# Design review: a nanobody against a bacterial N-acetyltransferase

The binder, a 122-residue nanobody, covers a mixed patch of a bacterial N-acetyltransferase. A strand rich in charged and polar residues runs through the middle, a glycine-containing loop borders one side, and greasy side chains line the other, close to a short helix. The patch therefore offers charges to pair, exposed backbone to hydrogen-bond and a few nonpolar spots to cover. Both the structures and the binding effects discussed here are computed, the latter by scoring modelled interfaces; nothing was measured.

Numbering is sequential along each chain, not an antibody scheme.

Target, N-acetyltransferase (possibly one domain of it): MSSDEITITNNPEKGRYETTVDGKLALLEYRDAGGQRYYTHTEVPPALEGRGIGSRLACAALDEAQAQQLSIVPLCPFVRSYIDRHPEYKPLVKF

Starting nanobody: QVQLVETGGGLVQAGGSLRLSCAASGNTANIEIMGWYRQAPGKQRELVAAITTRGYPAYADSVQGRFTISRDNAKNAVYLQMNSLTPEDTAVYFCNALARDPRIQSLAYQYWGQGTQVTVSS

Here is the predicted structure of the unmutated complex.
Amino acid sequence: MSSDEITITNNPEKGRYETTVDGKLALLEYRDAGGQRYYTHTEVPPALEGRGIGSRLACAALDEAQAQQLSIVPLCPFVRSYIDRHPEYKPLVKF
Amino acid sequence: QVQLVETGGGLVQAGGSLRLSCAASGNTANIEIMGWYRQAPGKQRELVAAITTRGYPAYADSVQGRFTISRDNAKNAVYLQMNSLTPEDTAVYFCNALARDPRIQSLAYQYWGQGTQVTVSS
Repeated sequence: MSSDEITITNNPEKGRYETTVDGKLALLEYRDAGGQRYYTHTEVPPALEGRGIGSRLACAALDEAQAQQLSIVPLCPFVRSYIDRHPEYKPLVKF
Repeated sequence: QVQLVETGGGLVQAGGSLRLSCAASGNTANIEIMGWYRQAPGKQRELVAAITTRGYPAYADSVQGRFTISRDNAKNAVYLQMNSLTPEDTAVYFCNALARDPRIQSLAYQYWGQGTQVTVSS
């Protein structure tokens, strides 16, 4: 990504990490239950694809989970694939 | 108030198959994740498979490739097809549902079935 206007924020009231780029929302949805964080959906609008936004959402979410030592359940295929490529997050996964 | 009712358990020979069913009834509108846990004697309850309303399945490593979870959102039901069973799969299998509190974005409500016994003989 080449723009410092891409800022990932955690919106706990909506249960998602999000960013708005060119007026379009990209998000990584999560739900907390029983001391675990479930990553349930990732959505990047087609107009924003190819800019690494999905990976930045996953990185922000997983870095926060690692910093807080959360137990995580990656139900979303995008997050699961990201963890496969970034194995430092695997110890957080509880299956 | 959600009630979960499991069916399909029983005794099966090693290498065999079973299909578990779980139907949710009551106030089911906010159920977002359904799944199956199992508990063998002397062991902790462990997640076997889970599925979102979008149809995203996930599996424990020990069952990957042998078990398939599926979901019928219209019936609020989840199914577990268990193939190539071994005696190590012997356990009580519990249906689980996680429901969102509509005021907040957490899965504040967790519901369990009574469990169904699966016994795999050698």

In the starting model, binder E32 (CDR1) formed a salt bridge with target R31, and I33 sat against Y38 and L75. In CDR2, Y56 lay over T40, H41 and P77, with R54 beside H41. In CDR3, Q105 reached K14, G15 and R31, while L107 covered R31 and A33. Framework residue L47 touched F95.

## L98M + A108V + Q110E

These three changes fell in CDR3. L98 rested on target Y38; A108 and Q110 had no steady contact with the target. Binding was evaluated for L98M + A108V + Q110E, which was predicted to help, and the mutant became the incumbent. M98 still rested on Y38, and neither V108 nor E110 gained a steady contact. The contacts do not explain the gain or show which change mattered.

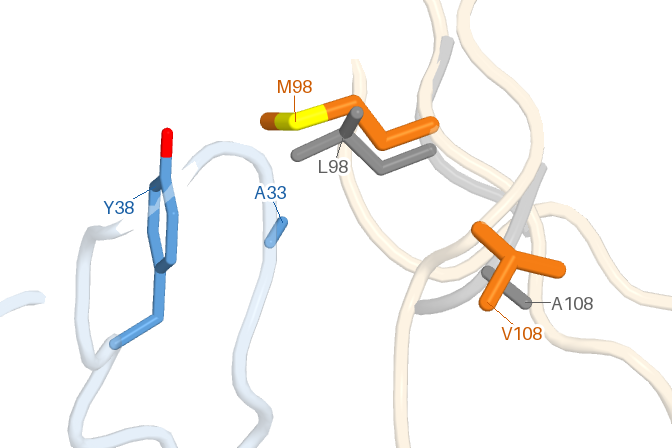
Close-up of L98M and A108V near target A33 and Y38, with the old side chains in gray, the new ones in orange and the target's residues in blue. Only one of the repeated predictions is pictured each time, with dashes for its possible hydrogen bonds; the description keeps to bonds found in a majority of the models.

## E32R + T52E

E32 in CDR1 held its salt bridge with target R31, and T52 in CDR2 touched L75. Under E32R + T52E, predicted affinity for the target went down, so the incumbent stayed. R32 had no steady contact, E52 only grazed T40 and L75, and the binder shifted in its modelled pose. R54 and Y56 both lost contact with H41. A likely reason is that an acid facing R31 had been replaced by a base, turning attraction into repulsion, though T52E may have contributed.

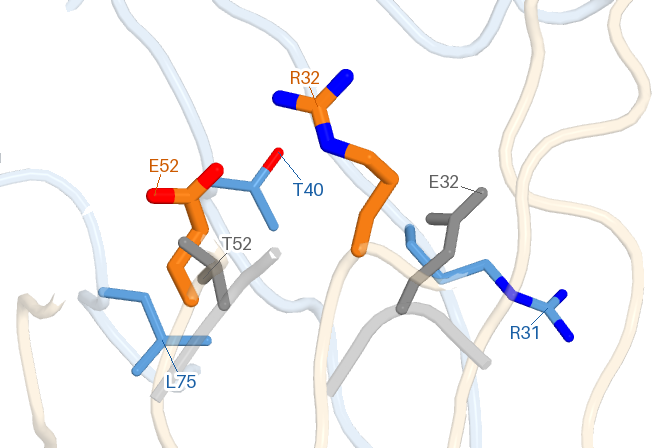
Close-up of E32R and T52E near target R31, T40 and L75.

## R54Y + A58F

Both positions are in CDR2. R54 hydrogen-bonded to target H41 and lay against it; the small A58 touched L75 and F95. The predicted outcome for R54Y + A58F, with the incumbent as the point of comparison, was a loss, and the mutant was set aside. Y54 kept its contact with H41 but now hydrogen-bonded to E29, while F58 covered L75, F95 and also R80. Extra contact at 58 evidently did not compensate; losing the positive charge at 54, near E29, may be part of the reason.

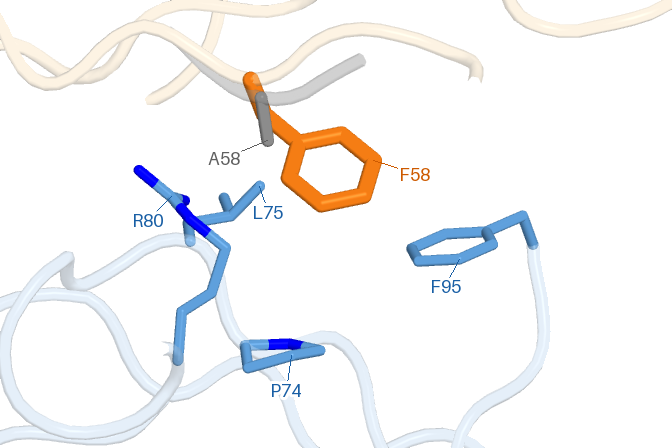
Close-up of A58F near target P74, L75, R80 and F95.

## R54Y + Y56Q

This mutant paired the same change at 54 with one at Y56, whose ring lay over target T40, H41 and P77 and which hydrogen-bonded to H41. Our model estimated that R54Y + Y56Q greatly diminished binding, and the incumbent was kept. Y54 again bonded to E29, but Q56 touched only P77, and Q105 lost its hydrogen bond to R31. Glutamine has no aromatic ring to cover H41, which probably hurt, although the two changes cannot be separated.

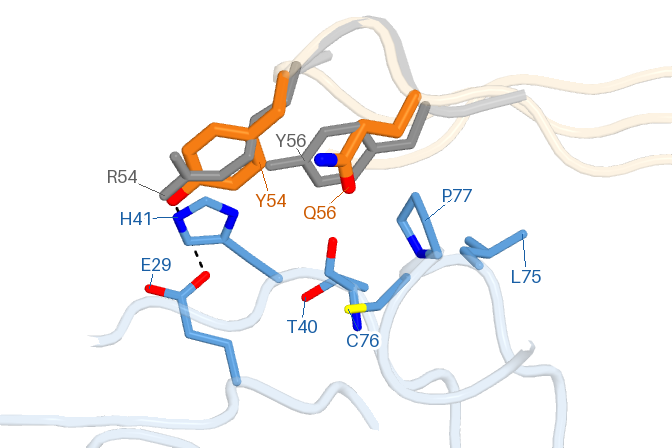
Close-up of R54Y and Y56Q near target E29, T40, H41, L75, C76 and P77.

## I104V + Q105S

In CDR3, I104 had no steady contact, while Q105 lay against target K14 and G15 and hydrogen-bonded to R31. Binding was evaluated for I104V + Q105S, which was predicted to help, and this mutant became the incumbent. V104 still touched nothing steadily. S105 gave up the older contacts, and its side chain hydrogen-bonded to the backbone of P12. A short hydroxyl may suit this loop better than a long amide, but a share of the gain could belong to I104V.

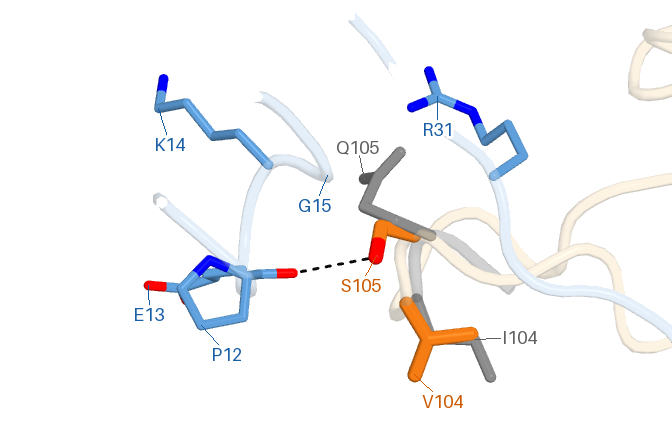
Close-up of I104V and Q105S near target P12, E13, K14, G15 and R31.

## Y56A + S105P

Y56 still covered target T40, H41 and P77, with its hydrogen bond to H41; S105 held the backbone of P12. Under Y56A + S105P, predicted affinity went down, and the incumbent stayed. A56 kept only P77. P105 touched E13 and K14 and bonded to R31 through its own backbone, but R100 lost its contact with R31. Proline has no side-chain hydroxyl to replace serine's bond, and alanine has no ring, so either change could have contributed.

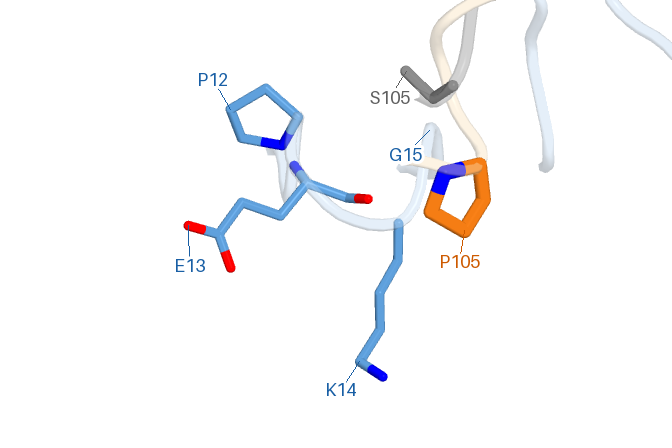
Close-up of S105P near target P12, E13, K14 and G15.

## I33L + S106T

I33 in CDR1 sat against target Y38 and L75; S106 in CDR3 made only marginal contact with D32. The predicted outcome for I33L + S106T, set against the incumbent, was a large loss, and the mutant was dropped. Yet L33 touched the same two residues, and T106 sat more firmly against D32. The contacts do not explain the result; a subtle difference in side-chain shape is possible, but unproven.

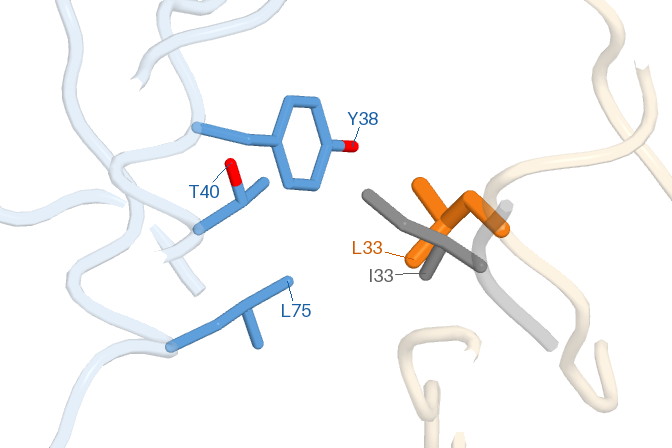
Close-up of I33L near target Y38, T40 and L75.

## R54N + Y59F

R54 now formed a salt bridge with target E29 while lying against H41, and Y59, also in CDR2, made marginal contact with F95. Our model estimated that R54N + Y59F diminished binding, so the incumbent stood. N54 only grazed H41, and F59 was as marginal as the tyrosine had been. The likelier cause is at 54, where a shorter, neutral side chain could not maintain the salt bridge.

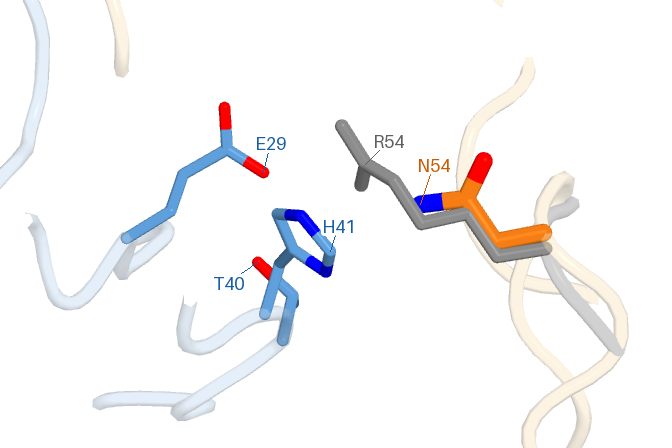
Close-up of R54N near target E29, T40 and H41.

## E32F + I33L + L107G

E32 paired with target R31, I33 covered Y38 and L75, and L107 in CDR3 covered R31 and A33 while its backbone bonded to that of D32. Binding was evaluated for E32F + I33L + L107G, which was predicted to hurt badly; the incumbent was unchanged. F32 lay against R31 and T40, and L33 kept both its neighbors, but G107 lost all steady contact. Glycine has no side chain to cover R31 and A33, and phenylalanine has no charge to pair with R31. The individual costs remain unknown.

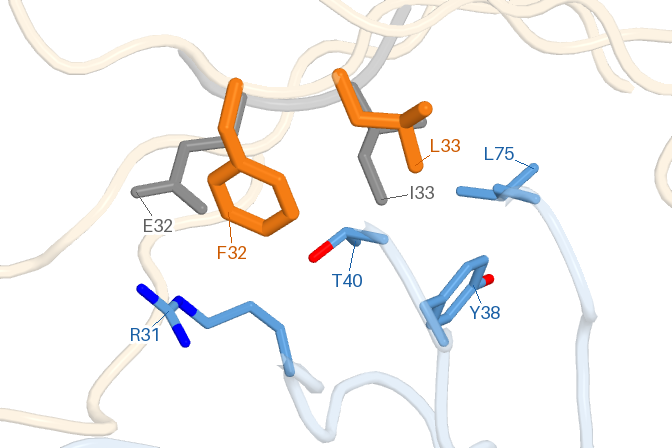
Close-up of E32F and I33L near target R31, Y38, T40 and L75.

## R100S

R100 in CDR3 lay against target R31, placing two positive charges close together. Under R100S, predicted affinity held roughly steady, and the incumbent was retained. S100 barely reached R31, while R54 gained a hydrogen bond to H41. As this was a single change, the inference is fairly direct: relief from like charges may have offset the lost contact.

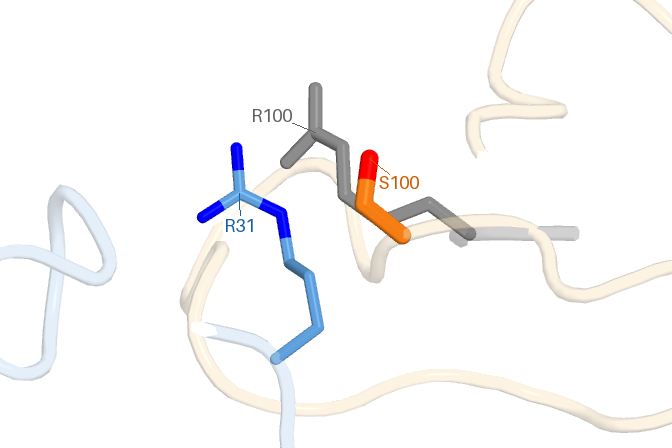
Close-up of R100S near target R31.

## P57A

P57 in CDR2 met the target through its backbone, which hydrogen-bonded to R80. The predicted outcome for P57A, with the incumbent as the point of comparison, was a gain, and the mutant became the new incumbent. A57 made the same backbone bond. The change stood alone, so the gain belongs to it, but the contacts do not reveal its cause.

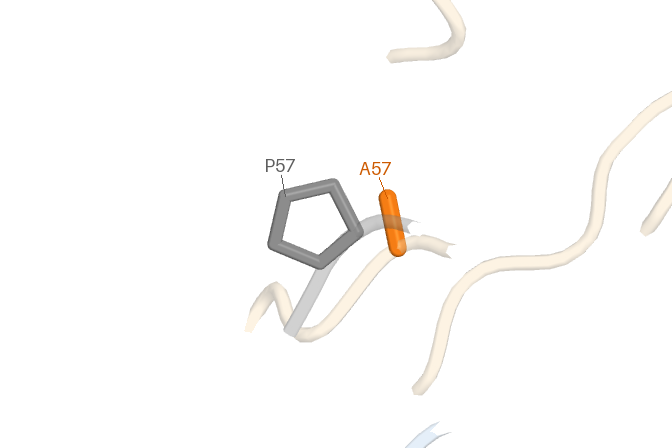
Close-up of P57A, with no target residue close enough to be drawn.

## A50L + M98Y + S106I

A50 in CDR2 only grazed target L75, and M98 covered A33 and Y38. S106 had become well engaged, with backbone bonds to P12 and D32, a side-chain bond to the backbone of P12, and contact with P12 and Y30. Our model estimated that A50L + M98Y + S106I diminished binding, and the incumbent stayed. L50 gained Y38 and a firmer hold on L75, but Y98 lost Y38 and I106 kept only contact with D32. Isoleucine cannot make serine's side-chain hydrogen bond, a plausible part of the loss.

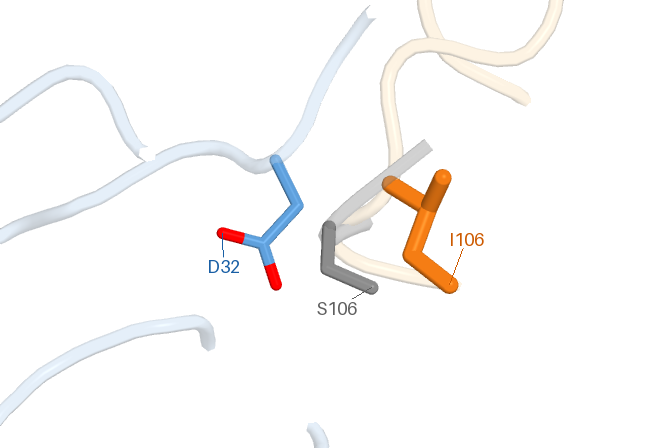
Close-up of S106I near target D32, with the old binder laid onto the new pose.

## R103K + S105T

R103 in CDR3 made marginal contact with target E13. S105 touched K14, and its backbone bonded to E13 and R31. Binding was evaluated for R103K + S105T, which was predicted neither to help nor to hurt appreciably; the incumbent was kept. K103 remained marginal. T105 preserved the backbone bonds, added a side-chain bond to the backbone of E13, and touched G15 and R31. Both changes conserved the key chemistry, charge at 103 and a hydroxyl at 105, which fits the small effect.

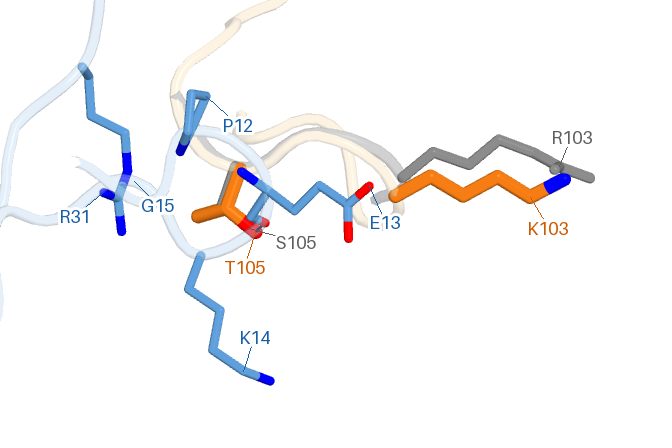
Close-up of R103K and S105T near target P12, E13, K14, G15 and R31.

## Y56D + D101N

Y56 covered target T40, H41 and P77 and hydrogen-bonded to H41; D101 in CDR3 had no steady contact. Under Y56D + D101N, predicted affinity went up, and the mutant became the incumbent. D56 kept only P77, N101 still touched nothing steadily, and R54 gained a hydrogen bond to H41. That new bond may have partly replaced the one Y56 gave up, but the contacts do not fully account for the gain or assign it to either change.

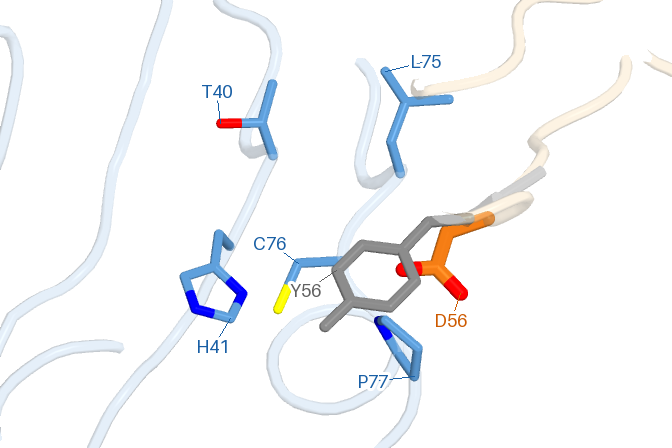
Close-up of Y56D near target T40, H41, L75, C76 and P77.

## Y59M

Y59 grazed target F95. The predicted outcome for Y59M, judged against the incumbent, was a wash, and the incumbent stayed. M59 grazed F95 in the same way, while neighboring A58 gained contact with it. With so little contact at stake, a nonpolar replacement probably had little to disturb.

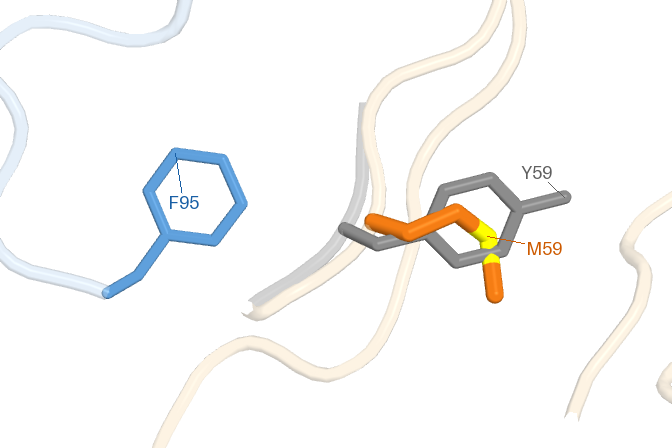
Close-up of Y59M near target F95.

## Y59S + S105N + E110D

Y59 grazed target F95, S105 held E13, K14 and R31, and E110 lay against A33. Our model estimated that Y59S + S105N + E110D greatly diminished binding, and the incumbent was kept. S59 still grazed F95, but N105 barely reached E13 and D110 lost A33. R54 also lost its bond to H41, and R100 its contact with R31. Aspartate's shorter side chain may explain the loss at 110, but the overall drop cannot be assigned to one change.

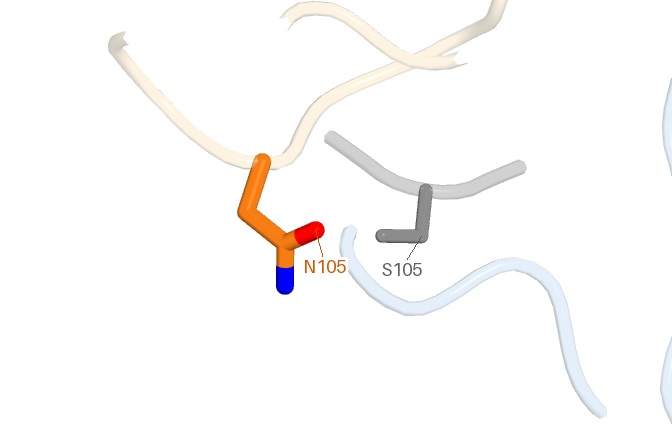
Close-up of S105N, with the old binder laid onto the new pose and no target residue close enough to be drawn.

## The final design

The best design was the mutant that introduced Y56D + D101N. It carried L98M, A108V, Q110E, I104V, Q105S, P57A, Y56D and D101N, and was predicted to bind far better than the start, with a confidently modelled interface.

Final nanobody: QVQLVETGGGLVQAGGSLRLSCAASGNTANIEIMGWYRQAPGKQRELVAAITTRGDAAYADSVQGRFTISRDNAKNAVYLQMNSLTPEDTAVYFCNAMARNPRVSSLVYEYWGQGTQVTVSS

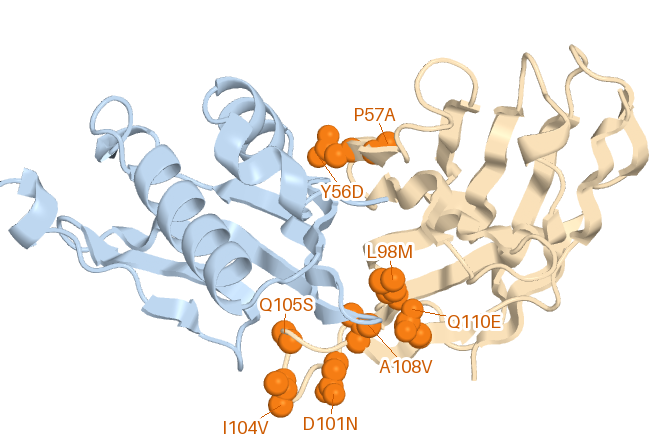
The whole final complex, with the target in pale blue, the binder in pale orange and the side chains that differ from the start as orange spheres.

## What this target wants from a binder

The predictions favored charge pairing on the polar strand: an acid at 32 facing target R31, and arginine at 54 beside E29 and H41. Every mutant that altered either position was predicted to lose, though always alongside other changes. R100 looked dispensable, since serine did about as well there.

CDR3 needed a close fit to the target's P12–K14 loop. At 105, serine and threonine both served, while the mutants with proline or asparagine lost; at 106, serine's small hydroxyl remained the best choice tried. Nonpolar side chains suited 33, 98 and 107, but extra bulk was no guarantee of a gain: A58F and A50L added contact within losing mutants. Isoleucine at 33 is best left alone, as both mutants with leucine fell sharply for reasons the contacts leave unclear.

Position 56 calls for caution. Aspartate came with a gain, while glutamine and alanine came with losses, so contact with H41 at that position was not decisive. P57A was the one gain traced to a single change. The predictions advise against reversing the charge at 32, neutralizing 54 or stripping the side chain from 107, with the reminder that most of these lessons come from combined changes.